# A nanobody at the surface of RutF

The binder covers a mixed surface on the FMN reductase (NADH) RutF from Alphaproteobacteria: a helix bearing charged side chains, strands with hydrophobic patches, and the loops beside them. The structures and binding effects described here are all predicted by computation, with none measured in a laboratory.

Target sequence: MNMSHTSFTAAGPDEFRMGMRRLAAAVNVISTESDGELYGMLATAVCSVSAEPPTLLVCVNKSASACGPIAESKRFCVNVLSEKQQDLANQFLNVESTRRLDLCNWTRLATGAPAIEGSLVSFDCEVDQVIMSGTHAIFIGRVVVASLPEAASPLLYFDGAYSGMSAVA

Starting nanobody: EVKLVESGGGLVQPGGSLRLSCAASGFTSTIWDMGWYRQTPGKQRDLVADIEIDGSTNYGDSVKGRFTISRDNTKNTVYLQMNSLKPEDTAVYYCAADVYDGGKIMYWGQGTQVTVSS

Backbone model:
């Protein structure tokens, strides 16, 4: 057997998910309100699209309980979590979507979606476009308002674990 | 309520066996992958075994041939049969479920201690 042999395997779901865990990402909460109910979900699948106009996207599993509410209300907030919010992130995973916003303080910005207090930044968005891809909906969001409190360090996710970062002086 | 409930951990002598189980409840999304990871103090969690919804399995090199993972999709429950246990298998074992809702963040159980010592 060659000690230095290289092999290529078709990308299956398991290899893909393992690989994606090595792509370090900021931890976000995607929040919305639909029919008087508040919804929240953790997400790392958030990406900048354009600065002119200010646009981002989020990828949400169609089966996630928050997906329908985002689509129905056509509004959502992307709350980029600070490293101080690790306990909130952990608790989110163990609570139903409709009770997650009970775990924190929040306020409304322009769209009416809840913005989580203590976040590194909150992007208040109107849904511009929804694209279906496989099991997920991609929500293209037009950023209406951004709330940027005092600078803080982000909550990161890498290889199955939350982490923080040291500031680069 | 969304949760993963682990059971079956404990103290066992070298060469012994344990069977871990983990039941998932409250998930609205398909659980594509369920599995077990383990962690010793000061180290990252390592894959022990995982099993996809279609039954495909993957094992860490150090446990191949000794551990067997299985899954009951009607109960959303995963099992880990651990045979021929060694002191090196001592760790906290975490159940994990991957639904890939908003990306890569996995759901984790609280962990169960497995201690292999004479």
């Amino acid at each position: 057997m060659n000690m230095s042999h290289t092999s290529f395997t078709a990308a299956g779901p398991d290899e893909f998910r393992m690989g994606m865990r090595r792509l370090a990402a900021a931890v976000n909460v995607i929040s919305t309100e639909s029919d008087g109910e508040l919804y929240g979900m953790l997400a790392t699948a958030v990406c900048s699209v354009s600065a002119e106009p200010p646009t981002l996207l989020v990828c949400v599993n169609k089966s996630a309980s928050a997906c329908g509410p985002i689509a129905e209300s056509k509004r959502f907030c992307v709350n980029v979590l600070s490293e101080k919010q690790q306990d909130l992130a952990n608790q989110f995973l163990n609570v139903e979507s409709t009770r997650r916003l009970d775990l924190c303080n929040w306020t409304r910005l322009a769209t009416g979606a809840p913005a989580i207090e203590g976040s590194l930044v909150s992007f208040d968005c109107e849904v511009d476009q929804v694209i279906m891809s496989g099991t997920h909906a991609i929500f293209i969001g037009r950023v209406v308002v951004a709330s940027l409190p005092e600078a803080a360090s982000p909550l990161l996710y890498f290889d199955g674990a939350y982490s923080g970062m040291s500031a680069v002086a | 309520e969304v949760k993963l409930v682990e059971s079956g951990g404990g103290l066992v002598q070298p060469g012994g066996s344990l069977r871990l189980s983990c039941a998932a409840s409250g998930f609205t999304s398909t659980i594509w992958d369920m599995g077990w990871y383990r962690q010793t103090p000061g180290k990252q969690r390592d894959l022990v075994a995982d099993i996809e919804i279609d039954g495909s399995t993957n094992y860490g090199d150090s446990v191949k041939g000794r551990f067997t993972i299985s899954r009951d999709n009607t109960k959303n429950t995963v099992y880990l049969q651990m045979n021929s246990l060694k002191p090196e298998d001592t760790a906290v074992y975490y159940c994990a479920a991957d639904v890939y809702d908003g990306g890569k963040i996995m759901y984790w159980g609280q962990g169960t201690q497995v201690t292999v010592s004479s």

Numbering runs sequentially along each chain and follows no antibody scheme. Each design is compared with the parent, meaning the best design so far.

## CDR2 and CDR3 along the target helix

Q: What does E52A+K104P do? Binder Glu52 forms a salt bridge with target Arg17 but lies near the like-charged Asp14. Binder Lys104 rests against target Met20, Arg21, Thr44 and Tyr157 and hydrogen-bonds to the backbones of Met20 and Leu23.

A: The design comes out ahead in the prediction and becomes the parent. Ala52 only grazes Asp14, while Pro104 keeps the packing on Met20 and Arg21 and a backbone hydrogen bond to Thr44. Binder Asp33 gains salt bridges with both arginines. Less repulsion or a stiffer CDR3 may help, but the replacements cannot be judged separately.

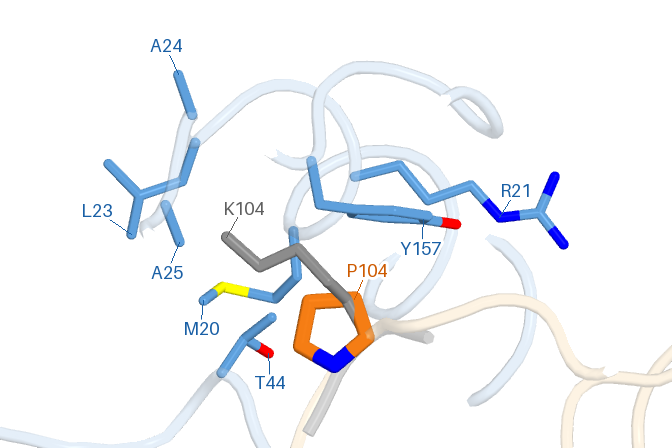
K104P is shown with the old side chain gray, the new one orange, and target residues including Met20, Arg21 and Thr44 blue. Each close-up shows one of several predicted models, with close polar atoms joined by dashes; only those that persist from model to model count as bonds in the text.

Q: What happens with P104W, which puts tryptophan where binder Pro104 meets target Met20 and Arg21?

A: It falls far behind in the prediction, and the parent stays. No reliable binding pose emerges. A site that accommodates flexible lysine or compact proline probably lacks room for a rigid double ring.

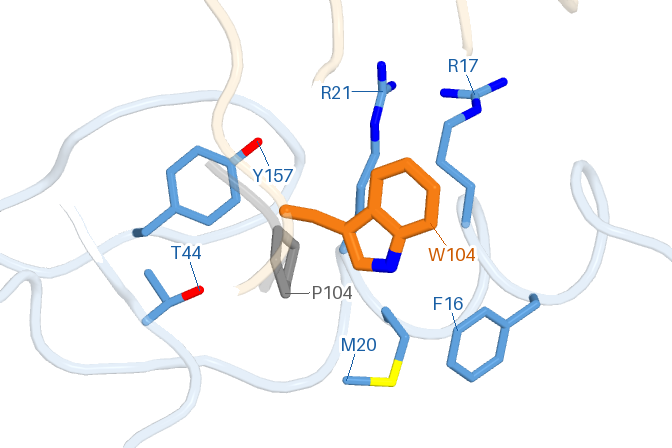
P104W appears among target Phe16, Arg17, Met20, Arg21, Thr44 and Tyr157.

## The tip of CDR3

Q: How does D101G+G103L fare? Binder Asp101 hydrogen-bonds to target Asn61 through both side chain and backbone, touches Ala64, and makes a backbone bond to His136. Binder Gly103 just brushes target Thr44 and Ala45.

A: The pair is computed to be strongly unfavorable and is dropped. The binder cannot be placed with confidence. Losing aspartate's hydrogen bond could be responsible, as could crowding the turn with leucine.

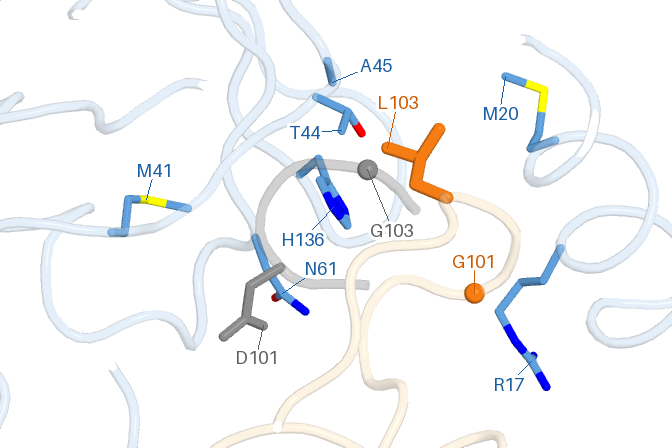
D101G+G103L is laid onto the parent's pose, near target Thr44, Ala45, Asn61 and His136.

Q: What if D101S alone shortens the binder side chain that lies against target Asn61 and Ala64?

A: The modelled interface deteriorates, so aspartate stays. Ser101 preserves the backbone bonds but loses the side-chain bond and the packing, and binder Thr28 loses its bond to target Ser63. Serine is polar, but seems too short to do the same job.

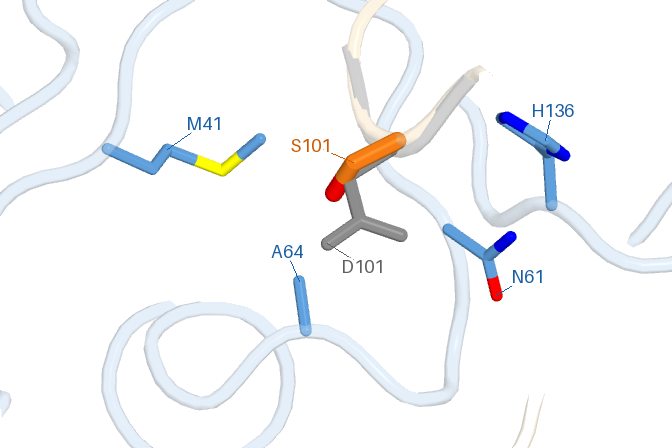
D101S is shown beside target Met41, Asn61, Ala64 and His136.

Q: How about D101F+G103P, placing rings where binder Asp101 bonds to target Asn61 and binder Gly103 skims target Thr44 and Ala45?

A: This design comes out far behind in the prediction and is set aside, with no dependable pose. Phenylalanine cannot supply aspartate's hydrogen bond, and proline forbids many backbone angles open to glycine. Either might disrupt the tip.

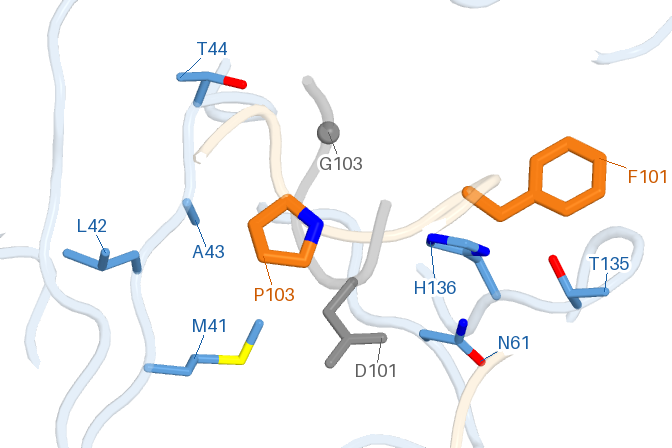
D101F+G103P is superimposed on the parent's pose, with target residues including Thr44, Asn61 and His136.

## The hydrophobic patch and the CDR2 edge

Q: What follows from P104I+I105V? Binder Pro104 contacts target Met20 and Arg21, while binder Ile105 nestles among target Val27, Leu42, Thr44, Tyr157 and Tyr162.

A: The design is about level in the prediction, and the parent is retained. Ile104 keeps proline's contacts and adds Tyr157, whereas Val105 sits against just Leu42 and Ala43 of the target. Both replacements may be nearly neutral, or their effects may cancel.

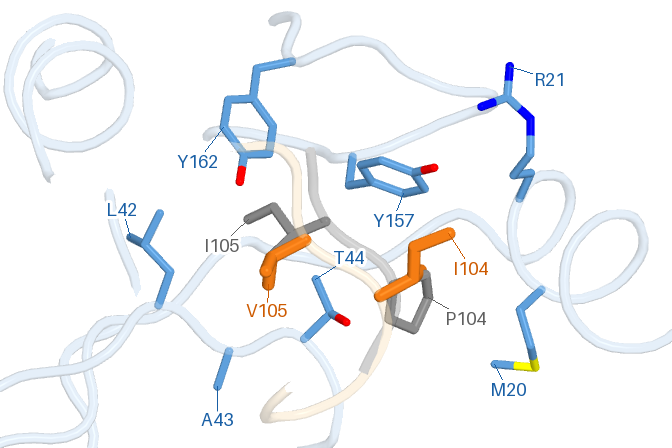
P104I+I105V is shown with target residues including Met20, Arg21, Leu42, Ala43 and Tyr157.

Q: And S56R+I105V? Binder Ser56 in CDR2 has no lasting target contact, and Ile105 occupies the hydrophobic patch just described.

A: The modelled interface improves, making this the new parent. Arg56 lightly touches target Asp14, and Val105 rests on target Leu42 and Tyr162. Binder Met106 gains contact with target Gly160 and a backbone bond to Tyr162. Arginine may offer charge attraction while valine lets the neighboring backbone settle, though neither is tested alone.

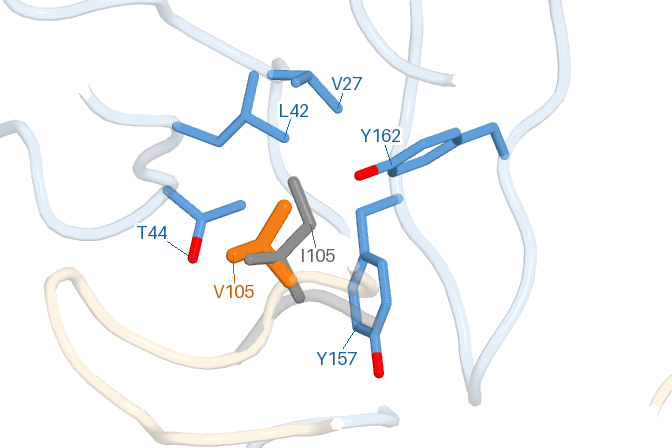
I105V is shown against target Val27, Leu42, Thr44, Tyr157 and Tyr162.

Q: Binder Asp54, also in CDR2, lies close to target Asp14. What does removing its side chain with D54G do?

A: The replacement is computed to be favorable and joins the parent. Gly54 makes no persistent target contact. Binder Asp50 gains a salt bridge with target Arg21, although binder Asp101 loses its backbone bond to target His136. The likely benefit is relief of repulsion between negative charges: a residue can help without adding a contact of its own.

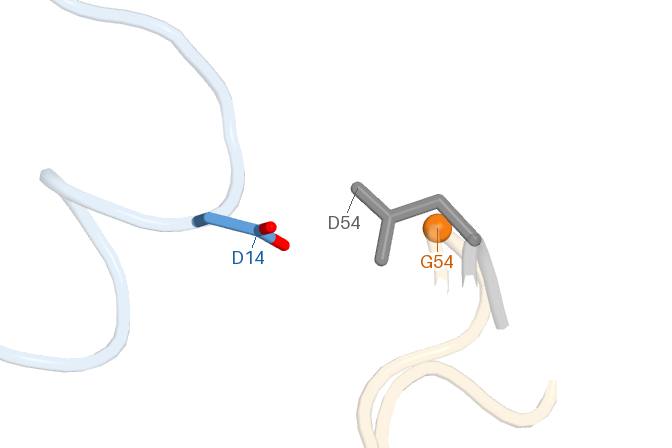
D54G is shown opposite target Asp14.

## Across CDR3 and CDR1

Q: What does D101M do where binder Asp101 hydrogen-bonds to target Asn61 and lies against Ala64?

A: The modelled interface deteriorates sharply, and the parent stands. Met101 retains the packing and the backbone bond to Asn61, but the side-chain bond disappears, as does a bond from binder Gly102 to target Thr44. Hydrophobic contact apparently cannot substitute for aspartate's polar interaction.

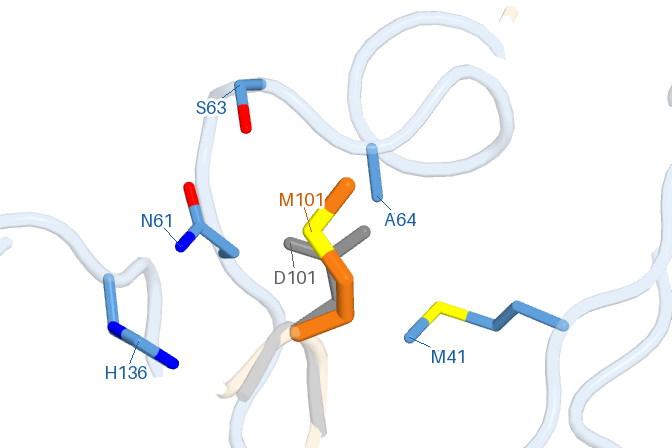
D101M appears with target Met41, Asn61, Ser63, Ala64 and His136.

Q: Where does S29R+V105F land? Binder Ser29 in CDR1 hydrogen-bonds to target Ser63, and binder Val105 now contacts target Leu42 and Ala43.

A: It lands far behind in the prediction and is not kept. Arg29 touches Ser63 without the bond. Phe105 additionally reaches target Val27, Thr44 and Tyr157, yet binder Val2 and Leu4 leave target Leu93. The ring may wedge the binder out of position, though arginine could share the blame.

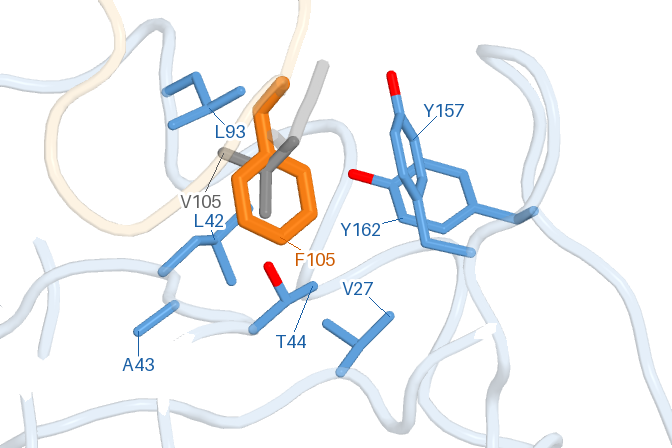
V105F is shown among target residues including Val27, Leu42, Leu93 and Tyr157.

Q: What comes of D33R+D101F? Binder Asp33 forms salt bridges with target Arg17 and Arg21, while binder Asp101 bonds to target Asn61.

A: The combination is computed to be highly unfavorable, leaving the parent in place. No trustworthy pose is found. A positive charge facing two arginines plausibly repels them, but phenylalanine also removes a polar side chain, so the cause is unresolved.

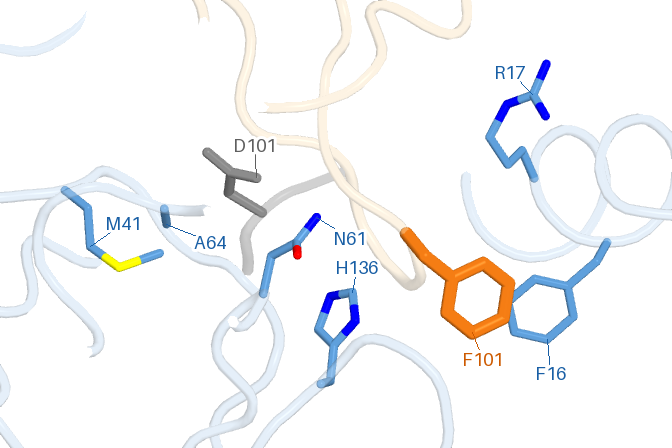
D101F is shown with target residues including Met41, Asn61, Ala64 and His136.

Q: How does T28L+Y107M compare? Binder Thr28 hydrogen-bonds to the backbone of target Ser63. Binder Tyr107 bonds to the backbone of target Leu42 and lies against Leu42, Phe92 and Leu93.

A: The prediction puts it far behind, and it is discarded. Leu28 has no stable contact, Met107 keeps only Leu93, and binder Val2 and Leu4 lose that same leucine. Each replacement removes a hydroxyl that bonds to target backbone, which may loosen both sites.

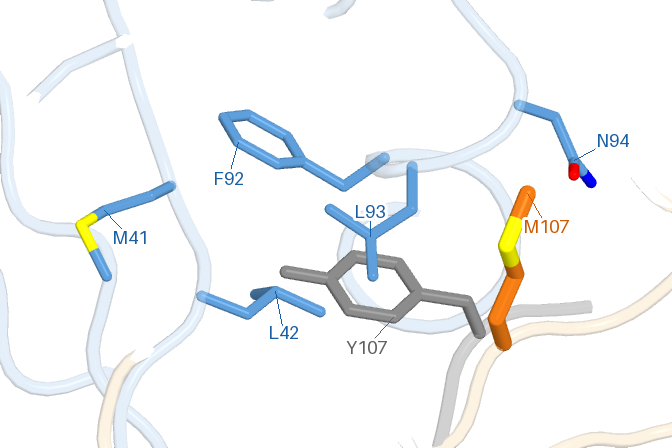
Y107M appears beside target Met41, Leu42, Phe92, Leu93 and Asn94.

Q: Binder Gly103 makes only glancing contact with target Thr44 and Ala45. What happens when G103Y gives it a side chain?

A: Tyrosine is computed to be very unfavorable, so glycine remains. The binder's placement becomes uncertain. This turn probably needs glycine's small size or backbone freedom, so sparse contact need not mean spare room.

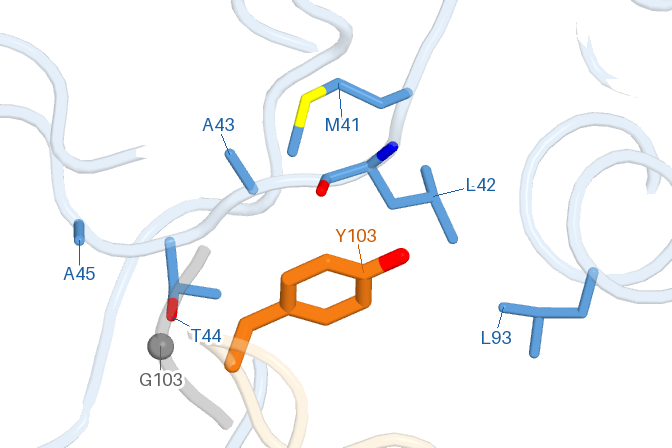
G103Y is shown with target residues including Leu42, Thr44, Ala45 and Leu93.

Q: What is the effect of W32D+V105I? Binder Trp32 lies on Pro13 and Arg17 of the target helix, and binder Val105 on target Leu42 and Ala43.

A: The modelled interface deteriorates greatly, and neither replacement is kept. Asp32 forms a salt bridge with Arg17 but gives up Pro13. Ile105 touches target Leu42, Thr44 and Leu93, while binder Val2 and Leu4 lose Leu93. The new charge pair may not repay the loss of tryptophan's broad face, and isoleucine may also contribute.

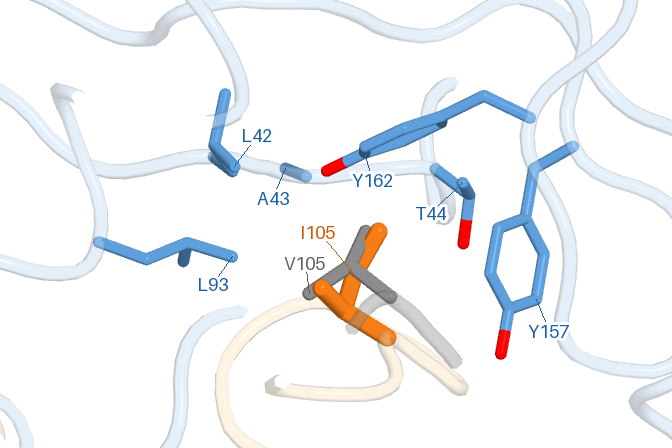
V105I is shown among target residues including Leu42, Ala43, Thr44 and Leu93.

Q: What about W32D+D101F, altering the binder's contacts with target Pro13 and Arg17 at one site and Asn61 and Ala64 at the other?

A: The design comes out far behind in the prediction, and the parent is unchanged. Without a credible pose, contacts cannot explain the result. Losing aromatic packing and a polar anchor together is one possible cause.

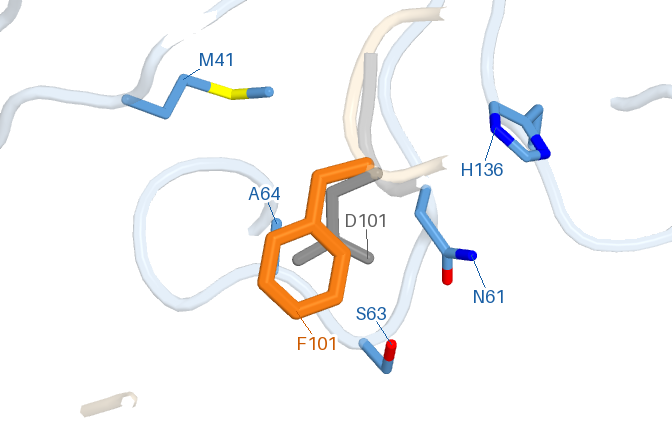
D101F appears near target Met41, Asn61, Ser63, Ala64 and His136.

## Around target Asn61 and Ser63

Q: How does T28N+D101V fare, given that binder Thr28 bonds to the backbone of target Ser63 and binder Asp101 to target Asn61?

A: It is computed to be strongly unfavorable and goes no further. Asn28 scarcely meets Ser63. Val101 keeps the packing and the backbone bond to Asn61 but has no polar side chain to offer. The loss of side-chain hydrogen bonds at both positions is a likely explanation.

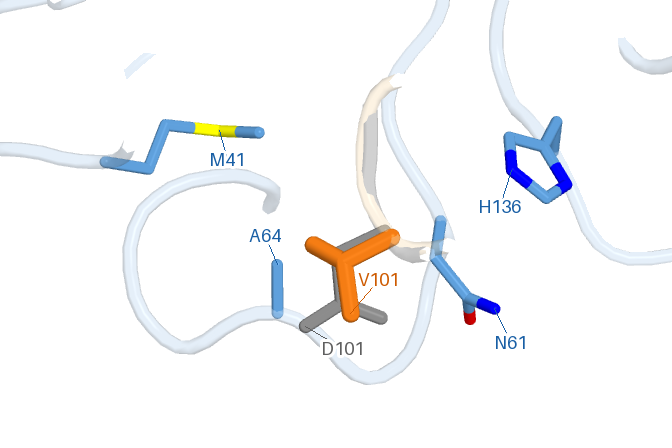
D101V is shown beside target Met41, Asn61, Ala64 and His136.

Q: What does S29R do by itself, where binder Ser29 hydrogen-bonds to target Ser63?

A: It comes out behind in the prediction, so serine stays. Arg29 leans on Ser63 without bonding, and the bonds from binder Thr28 to Ser63 and from binder Asp101's side chain to target Asn61 vanish. The long side chain may unsettle its neighbors. The setback is smaller than with S29R+V105F, suggesting that phenylalanine adds its own cost there.

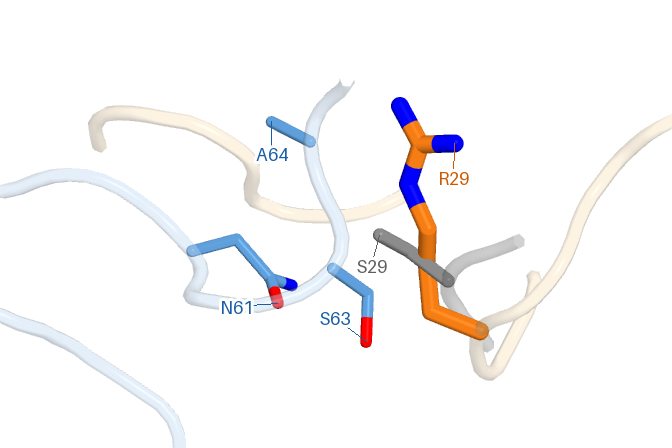
S29R is shown with target Asn61, Ser63 and Ala64.

## The whole interface

The best design carries E52A+D54G+S56R+K104P+I105V. It comes out far ahead of the start in the prediction, and its interface is modelled with moderate confidence.

Final sequence: EVKLVESGGGLVQPGGSLRLSCAASGFTSTIWDMGWYRQTPGKQRDLVADIAIGGRTNYGDSVKGRFTISRDNTKNTVYLQMNSLKPEDTAVYYCAADVYDGGPVMYWGQGTQVTVSS

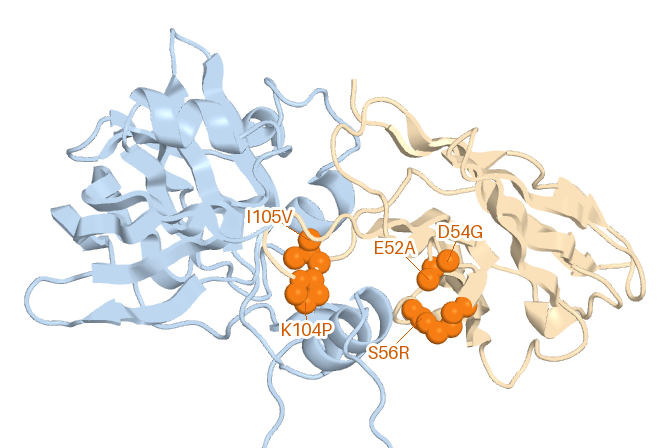
The final complex shows the target in pale blue and the binder in pale orange, with side chains that differ from the start as orange spheres.

The predictions favor a compact CDR3 at the center of the interface. Binder Tyr100 lies on the target helix, Asp101 bonds to target Asn61, and Gly102 pairs with the backbone of target Thr44 and Ala45. Aspartate is preferred to serine or methionine at 101, and glycine to tyrosine at 103. Modest hydrophobic side chains such as proline and valine suit 104 and 105, where large aromatic rings are best avoided.

Along the helix, the predictions favor complementary charge. Binder Asp33 pairs with target Arg17 and Arg21, and binder Asp50 with Arg21. Near target Asp14, acidic side chains are best avoided: the final binder is neutral at 52 and 54, and its Arg56 forms a salt bridge with that aspartate.

At the edges, they favor small hydroxyl side chains at binder 28 and 29 beside target Ser63, tryptophan at 32 against the helix, and tyrosine at 107 on target Leu42, Phe92 and Leu93. Apart from position 29, these edge preferences rest on paired replacements and are less certain.